Mutating a nanobody against holo-[acyl-carrier-protein] synthase

Target, holo-[acyl-carrier-protein] synthase from Eubacteriales: MIRGIGIDLLETERIRAALERPGFREKYYTAAELALSPRQLANNFAVKEAVAKAFGFGFRYFGPVEIEVLRDAAGKPYVRLHGRAGKMALRLRIKKVHVSLSDTERHIMAAAVMER

Starting nanobody: QVQLVESGGGLVQAGGSLRLSCAASGFTSNILPYWWYRQAPGKEREWVAAINVGTGATWYADSVKGRFTISRDNAKNTVYLQMNSLKPEDTAVYYCNVVRKRSYLRASSYWGQGTQVTVSA

Co-folded model of the target and the binder:
């Protein structure tokens, strides 16, 4: 059963500018994420936004760092939920979070589908 | 205590080369990413290059791709930025940076003092 769907579209340059500010990487990314390229970090932020929208409360109860975005062996993005985001998923009986992204030089689009 | 020290900056003619070094001390971790940034007078700090020290993977800003090479000597805990075909637009203070995550909620950022690179026409 679909519990929620989230879509995020953002300008790549806004996230690139944010990545250059002191404090941004420290606050929003896990250690495993910080090993990724700057482009992948920007893409991950869009995925975090889409997941927050799929929950339906944005980042009201947890932060973007709690939505970890990694890549499997085939390069496909996937999500791990930590802390309060993980607890919320359990409370809502969410079994899987499916994510996808696409990007161009100017935009990043991410989608998230939550499945019970 | 983690400290980063940049060196190798200086004055060079356009078309020339410089090699910057970032020496790290107080580190025991070998998985922290190293990032090079630069800041020209009156401009925002911008990213230049990065290296994943665990995998050896490297990434470059479009403005420096093909001209700059980032590398690491793991035995010396030192990261290098080889800068070739330098342009006046490359004039800036160059900083190296690492972020150390103690948990998903706690992080520390470490910056060196910077090294000046000046490229004359």
């Amino acid at each position: 059963m679909i519990r929620g769907i989230g879509i995020d579209l953002l300008e790549t340059e806004r996230i690139r500018a944010a990545l250059e500010r002191p404090g941004f990487r420290e606050k929003y990314y896990t250690a495993a994420e910080l090993a990724l390229s700057p482009r992948q970090l920007a893409n991950n932020f869009a995925v975090k936004e889409a997941v927050a929208k799929a929950f339906g409360f944005g980042f009201r109860y947890f932060g973007p760092v709690e939505i970890e975005v990694l890549r499997d062996a085939a390069g496909k993005p996937y999500v791990r939920l930590h802390g309060r985001a993980g607890k919320m998923a359990l409370r809502l009986r969410i079994k899987k979070v499916h994510v996808s992204l696409s990007d161009t030089e100017r935009h990043i689009m991410a989608a998230a589908v939550m499945e019970r | 205590q983690v400290q980063l020290v940049e060196s190798g900056g200086g004055l060079v003619q356009a078309g020339g080369s410089l090699r910057l070094s970032c020496a790290a001390s107080g580190f025991t971790s070998n998985i922290l990413p190293y990032w090079w940034y630069r800041q020209a007078p009156g401009k925002e700090r911008e990213w230049v290059a990065a290296i994943n020290v665990g995998t050896g993977a490297t990434w470059y800003a479009d403005s420096v791709k093909g001209r700059f090479t980032i590398s690491r000597d793991n035995a010396k805990n030192t990261v290098y930025l080889q800068m070739n075909s330098l342009k006046p637009e490359d004039t800036a203070v160059y900083y190296c940076n690492v972020v150390r995550k103690r948990s998903y909620l706690r992080a520390s950022s470490y910056w060196g003092q910077g090294t000046q690179v000046t490229v004359s026409a």

The site combines helical target residues, including Glu20, Arg25, Glu26, Ala31, Leu34, Ala35, Pro38 and Val65, with loop residues such as Thr30 and His82. Numbering runs sequentially along each chain, without an antibody scheme. All structures and effects on binding are computed, and none has been tested experimentally. Each trial mutates the incumbent, the best binder so far.

1. Binder Trp35, in CDR1, rests against target Arg25 and Leu41. Would Trp35Tyr change predicted binding? Result: Yes, it weakens. The variant cannot be placed reliably; perhaps the smaller ring fills this space less well in the current arrangement.

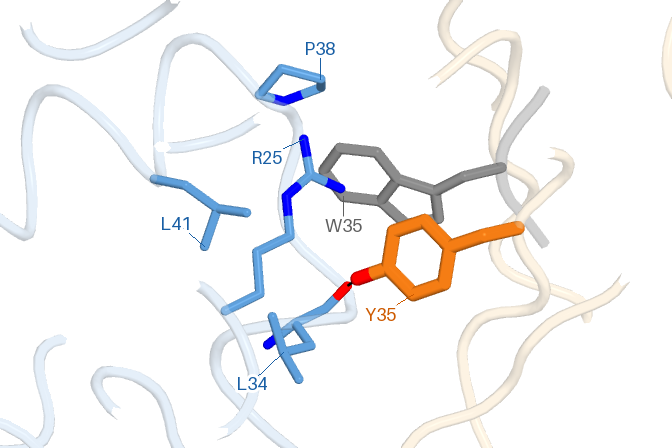
Trp35Tyr near target Arg25 and Leu41, with the old side chain gray, the new one orange and target residues blue. Dashes in these pictures mark polar contacts in a single prediction; the discussion ignores those that don't recur across predictions.

2. Besides the Trp35 contacts, binder Ala107 and Ser109 in CDR3 touch target Glu26, the serine with a hydrogen bond. Do Trp35Pro, Ala107Ser and Ser109Thr leave affinity intact? Result: No, predicted affinity drops. The binding geometry is uncertain, and no single mutation can be blamed.

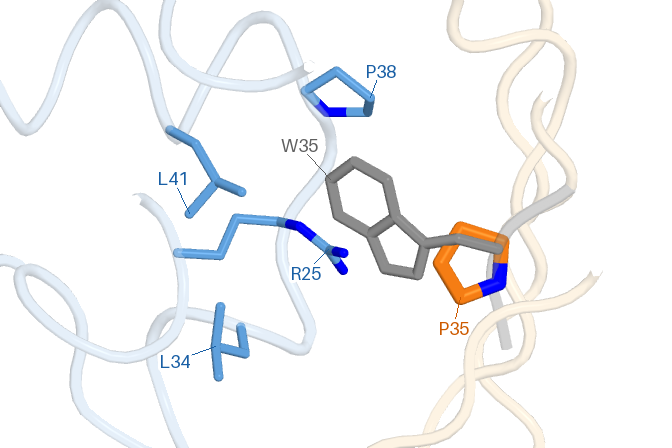
Trp35Pro overlaid on the earlier pose, near target Arg25 and Leu41.

3. Binder Pro33 touches target Leu34, while binder Lys101 lies along target Thr30, Ala31 and Leu34 and hydrogen-bonds to the target backbone at Glu26 and Tyr29. Assume Pro33Val and Lys101Asp are introduced, with Ser109Asn beside target Glu26. Is binding predicted to drop? Result: Yes. No dependable complex emerges. Aspartate cannot donate lysine's hydrogen bonds, but that is only one possible cause.

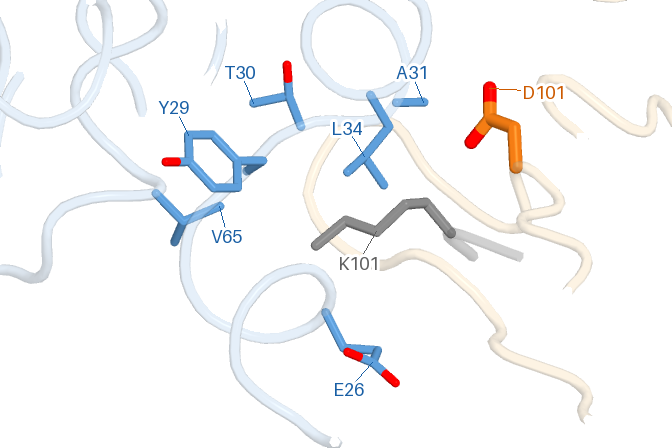
Lys101Asp overlaid on the earlier pose, near target Glu26 and Tyr29.

4. Binder Leu105, in CDR3, only grazes target Val65. Briefly, what does Leu105Ala do to binding? Result: It improves predicted binding and joins the incumbent. Alanine grazes the same residue, so the contacts do not explain the gain.

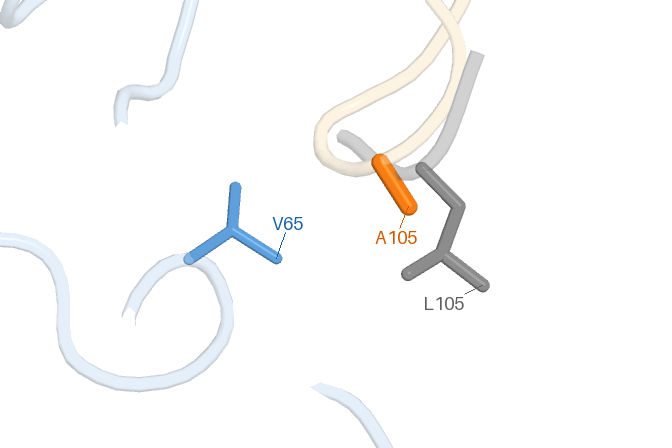
Leu105Ala beside target Val65.

5. Binder Trp35 now touches target Arg25, Pro38 and Leu41. Would Trp35Tyr make this incumbent bind any differently? Result: Yes, more weakly in the model. Tyrosine retains only target Arg25, suggesting that this pose needs the broader indole ring to span the patch.

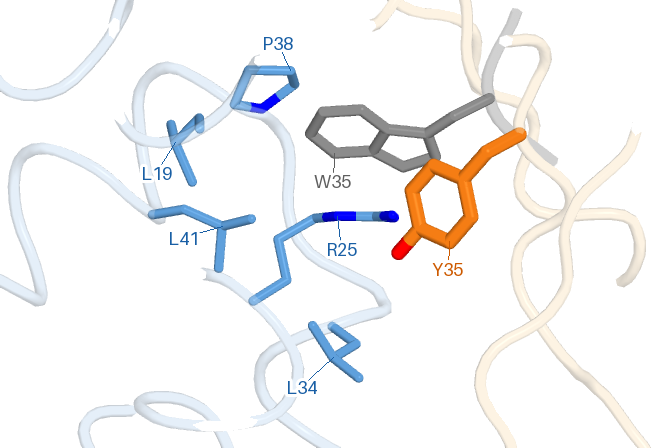
Trp35Tyr among target Arg25, Pro38 and Leu41.

6. Binder Ser109 hydrogen-bonds to target Glu26. Does Ser109Glu preserve affinity? Result: No, predicted affinity falls sharply. No trustworthy placement is found. The likely trouble is that a hydrogen-bond donor gives way to a negative charge facing another carboxylate.

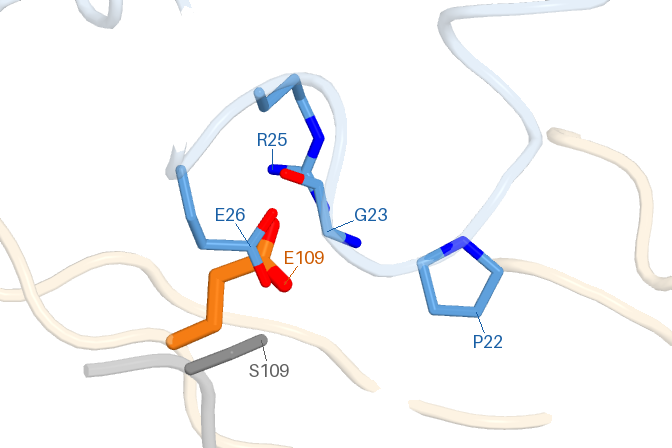
Ser109Glu overlaid on the earlier pose, near target Arg25 and Glu26.

7. Binder Pro33, in CDR1, sits against target Leu34 and Ala35. Assume Pro33Ser is introduced. Is binding predicted to drop? Result: Yes, steeply. The new contacts are uncertain, but a small polar side chain probably suits this nonpolar patch poorly.

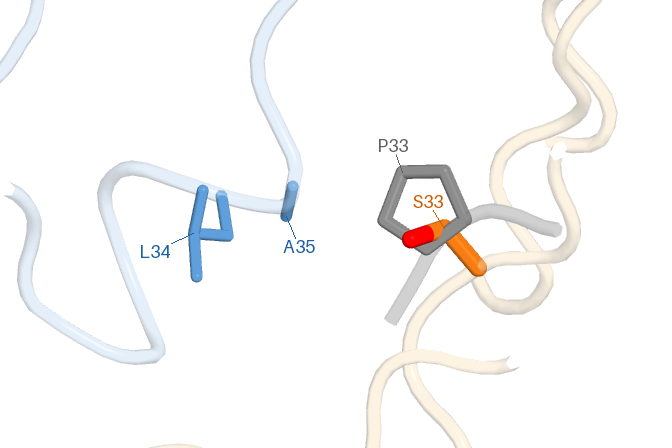
Pro33Ser beside target Leu34 and Ala35.

8. Binder Ile31, in CDR1, brushes target Ala35. What does Ile31Val mean for binding? Result: Essentially no predicted effect, and the incumbent stays. Valine makes no lasting target contact, so the lost methyl group seems to contribute little.

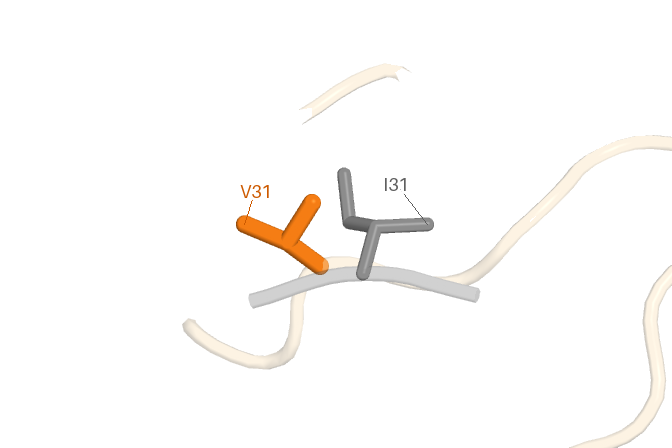
Ile31Val, with no target residue close enough to draw.

9. Binder Tyr104, in CDR3, lies against target Val65, Glu66 and His82. Would the Tyr104Ser variant bind any differently? Result: Yes, it is predicted to bind far more weakly. Its position is unresolved; serine presumably cannot cover the surface that the ring reaches.

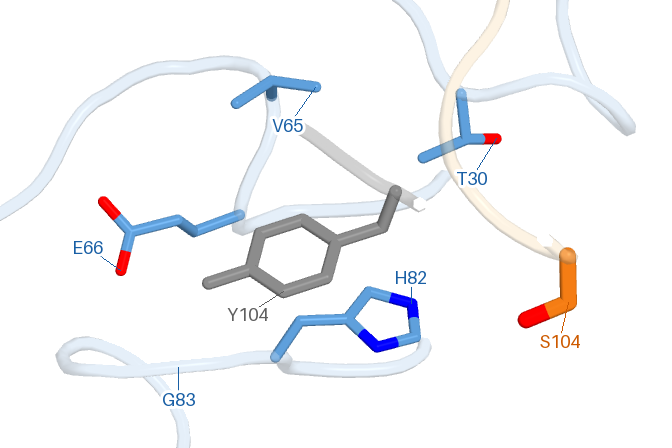
Tyr104Ser overlaid on the earlier pose, near target Val65, Glu66 and His82.

10. Binder Ser109 still touches and hydrogen-bonds to target Glu26. Does Ser109Gly leave affinity intact? Result: No, computed affinity drops greatly. The complex cannot be modelled with confidence. Glycine adds neither charge nor bulk, which points to the missing hydroxyl or a more flexible backbone.

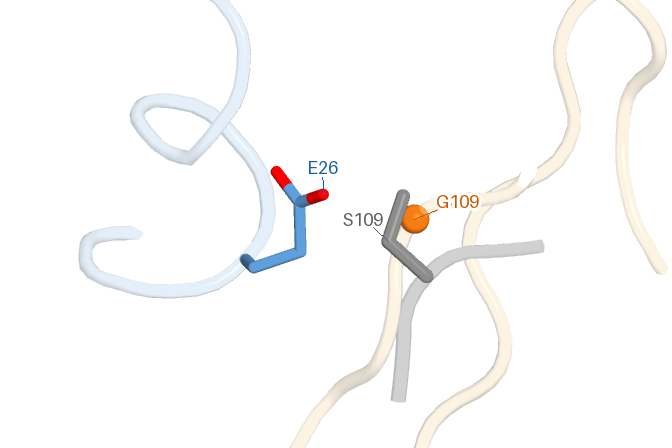
Ser109Gly beside target Glu26.

11. Binder Ala107 nestles against target Glu26. Suppose Ala107Asn is introduced. Is binding expected to drop? Result: Yes, by a large margin. No reliable arrangement emerges, possibly because an amide is too bulky or polar for a space that fits a methyl group.

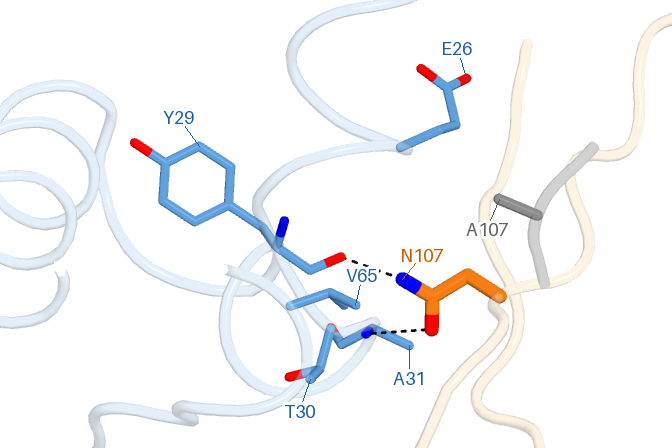
Ala107Asn near target Glu26, Tyr29 and Ala31.

12. Binder Pro33 contacts target Leu34 and Ala35. In CDR3, Val99 contacts target Glu26 and Leu34, while binder Arg100 has no consistent partner on the target. What do Pro33Val, Val99Ile and Arg100Lys do to binding? Result: They improve it in the model, and all three enter the incumbent. Val33 only skims proline's former partners, Ile99 rests on target Leu34, and Lys100 stays unengaged. The binder shifts: its Ala107 gains target Ala31, while its Lys101 loses its backbone hydrogen bonds and its contact with target Thr30. The new seating may explain the gain, but no mutation is isolated.

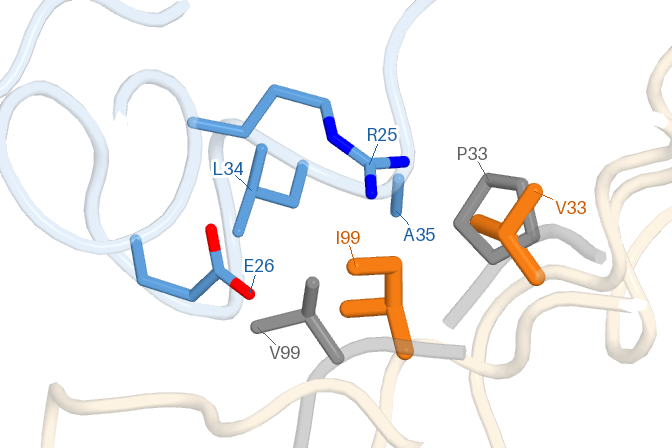
Val99Ile and Pro33Val near target Glu26, Leu34 and Ala35.

13. Binder Ala105 now lightly touches target Thr30 and Ala31. Would Ala105Phe alter binding? Result: Yes, predicted binding strengthens, giving a new incumbent. Phe105 lies against target Thr30 and His82 and forms a backbone-to-backbone hydrogen bond with target Ala31. Binder Arg106 also gains a hydrogen bond to the backbone of target Glu26. The ring plausibly anchors the loop where these bonds can form.

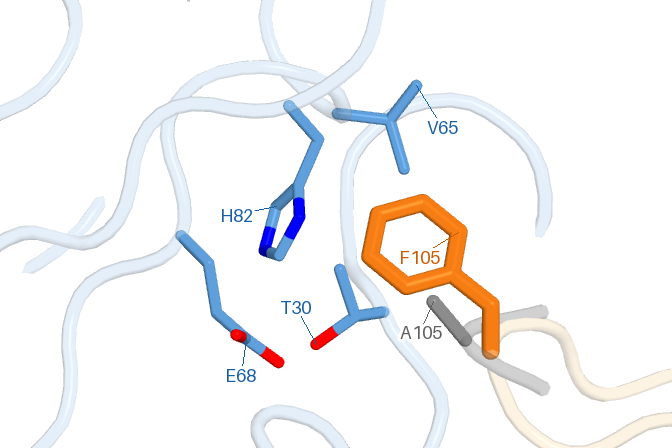
Ala105Phe near target Thr30, Val65 and His82.

14. Binder Leu32, in CDR1, presses on target Ala31. Does Leu32Tyr leave affinity intact? Result: No, predicted affinity falls a long way. Tyr32 finds no stable contact and the binder moves. Its Val33 gains target Ala35 and its Trp35 regains target Arg25 and Leu41. However, binder Phe105 and Arg106 lose their hydrogen bonds, and Arg106 leaves target Val65. The larger side chain may push CDR3 out of register.

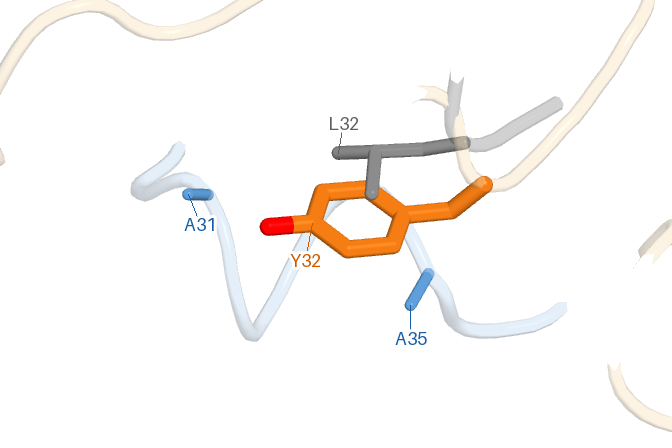
Leu32Tyr near target Ala31 and Ala35.

15. In the incumbent, Trp35 now touches only target Pro38. Assume Trp35Tyr is introduced. Is binding predicted to drop? Result: No, it is predicted to rise, and the mutation is kept. Tyr35 holds target Pro38, binder Val33 gains target Ala35, and binder Tyr37 loses target Glu20. The same mutation loses in trials 1 and 5, where tryptophan reaches target Arg25 and Leu41. With those contacts already gone, a smaller ring may cost little and let CDR1 settle closer.

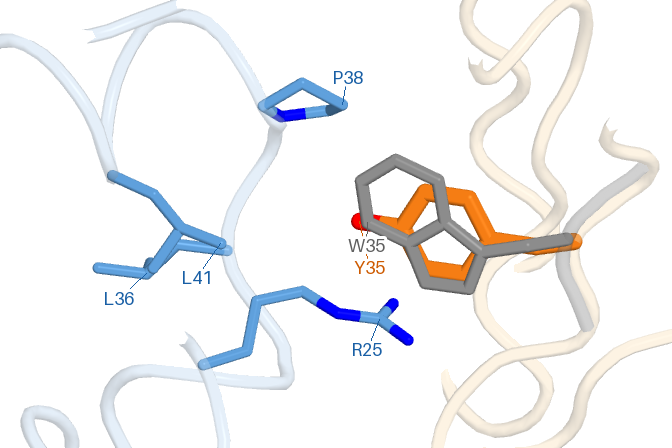
Trp35Tyr near target Arg25, Leu36 and Pro38.

16. Binder Asn52, in CDR2, hydrogen-bonds to the backbone of target Ala35. Binder Ile99 touches target Leu34, and binder Phe105 engages target Ala31 and His82. Briefly, how do Asn52Phe, Ile99Lys and Phe105Tyr affect binding? Result: They severely impair predicted binding. Phe52 trades the hydrogen bond for contact with target Leu34 and Ala35, Lys99 adds a salt bridge to target Glu26, and Tyr105 adds target Thr30 and Val65. Other contacts appear at target Pro22 and His82, but binder Val33, Tyr35 and Tyr37 lose their packing against target Ala35, Pro38 and Arg25, respectively. The losses apparently outweigh even a new salt bridge, though the blame cannot be apportioned.

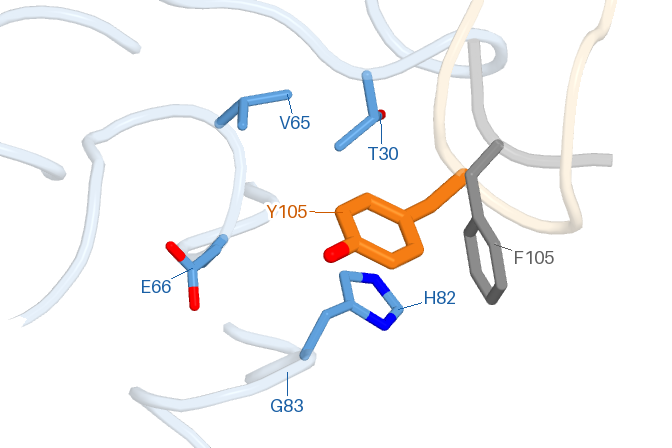
Phe105Tyr near target Thr30, Val65 and His82.

17. Binder Asn52 bonds to the backbone of target Ala35, and binder Tyr104 now just brushes target Ala31 and Arg80. Binder Arg106 bonds to the backbone of target Glu26 and touches target Val65. Would Asn52Ile, Tyr104Gly and Arg106Tyr change binding? Result: Yes, it is predicted to be much weaker. Ile52 and Tyr106 touch target Ala35 and Val65, respectively, without the hydrogen bonds, and Gly104 has no persistent contact. Binder Tyr35 swaps target Pro38 for Arg25, binder Val33 loses target Ala35, and binder Trp111 gains target Pro22. The missing bonds are a plausible cause, although glycine could also loosen the loop.

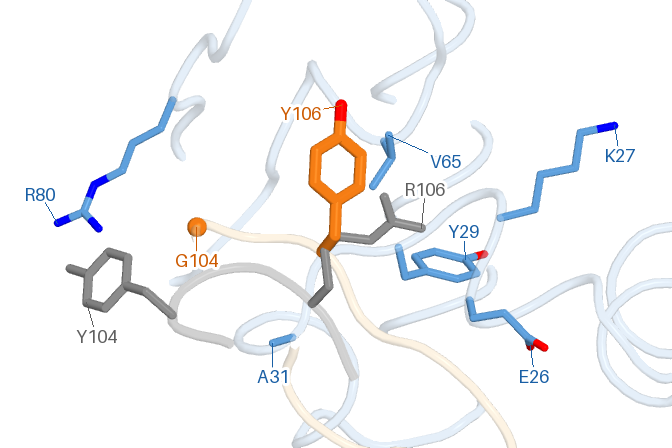
Arg106Tyr and Tyr104Gly near target Glu26, Ala31, Val65 and Arg80.

The best design is the incumbent from trial 15, which is confidently modelled and predicted to bind far better than the start. Its net mutations are Pro33Val, Trp35Tyr, Val99Ile, Arg100Lys and Leu105Phe.

Final nanobody: QVQLVESGGGLVQAGGSLRLSCAASGFTSNILVYYWYRQAPGKEREWVAAINVGTGATWYADSVKGRFTISRDNAKNTVYLQMNSLKPEDTAVYYCNVIKKRSYFRASSYWGQGTQVTVSA

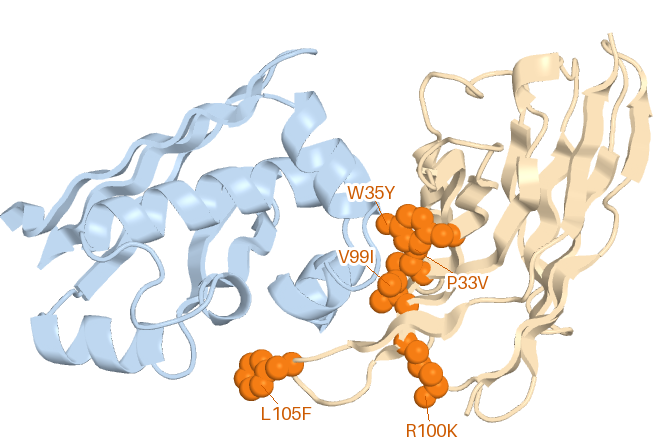
The final complex, with the target pale blue, the binder pale orange and side chains that differ from the start as orange spheres.

The predictions favor a binder that covers target Ala31, Leu34 and Ala35 with modest nonpolar side chains, here Leu32, Val33, Ile99 and Ala107. They favor an aromatic ring at binder position 105, against target His82, and tyrosine at position 35 only once the pose leaves that residue touching just target Pro38. Binder Trp47 and Trp59, never varied, also cover that proline.

Hydrogen bonds complete the modelled interface. Binder Ser109 reaches target Glu26, binder Asn52 and Arg106 reach the target backbone, and the unvaried binder Tyr37 and Asn97 reach target Arg25.

The predictions disfavor glutamate or glycine at binder position 109, asparagine at 107, serine at 33 and tyrosine at 32. They also disfavor removing the ring at 104, at least in the earlier pose, and combinations that exchange hydrogen bonds to the target backbone for nonpolar contact.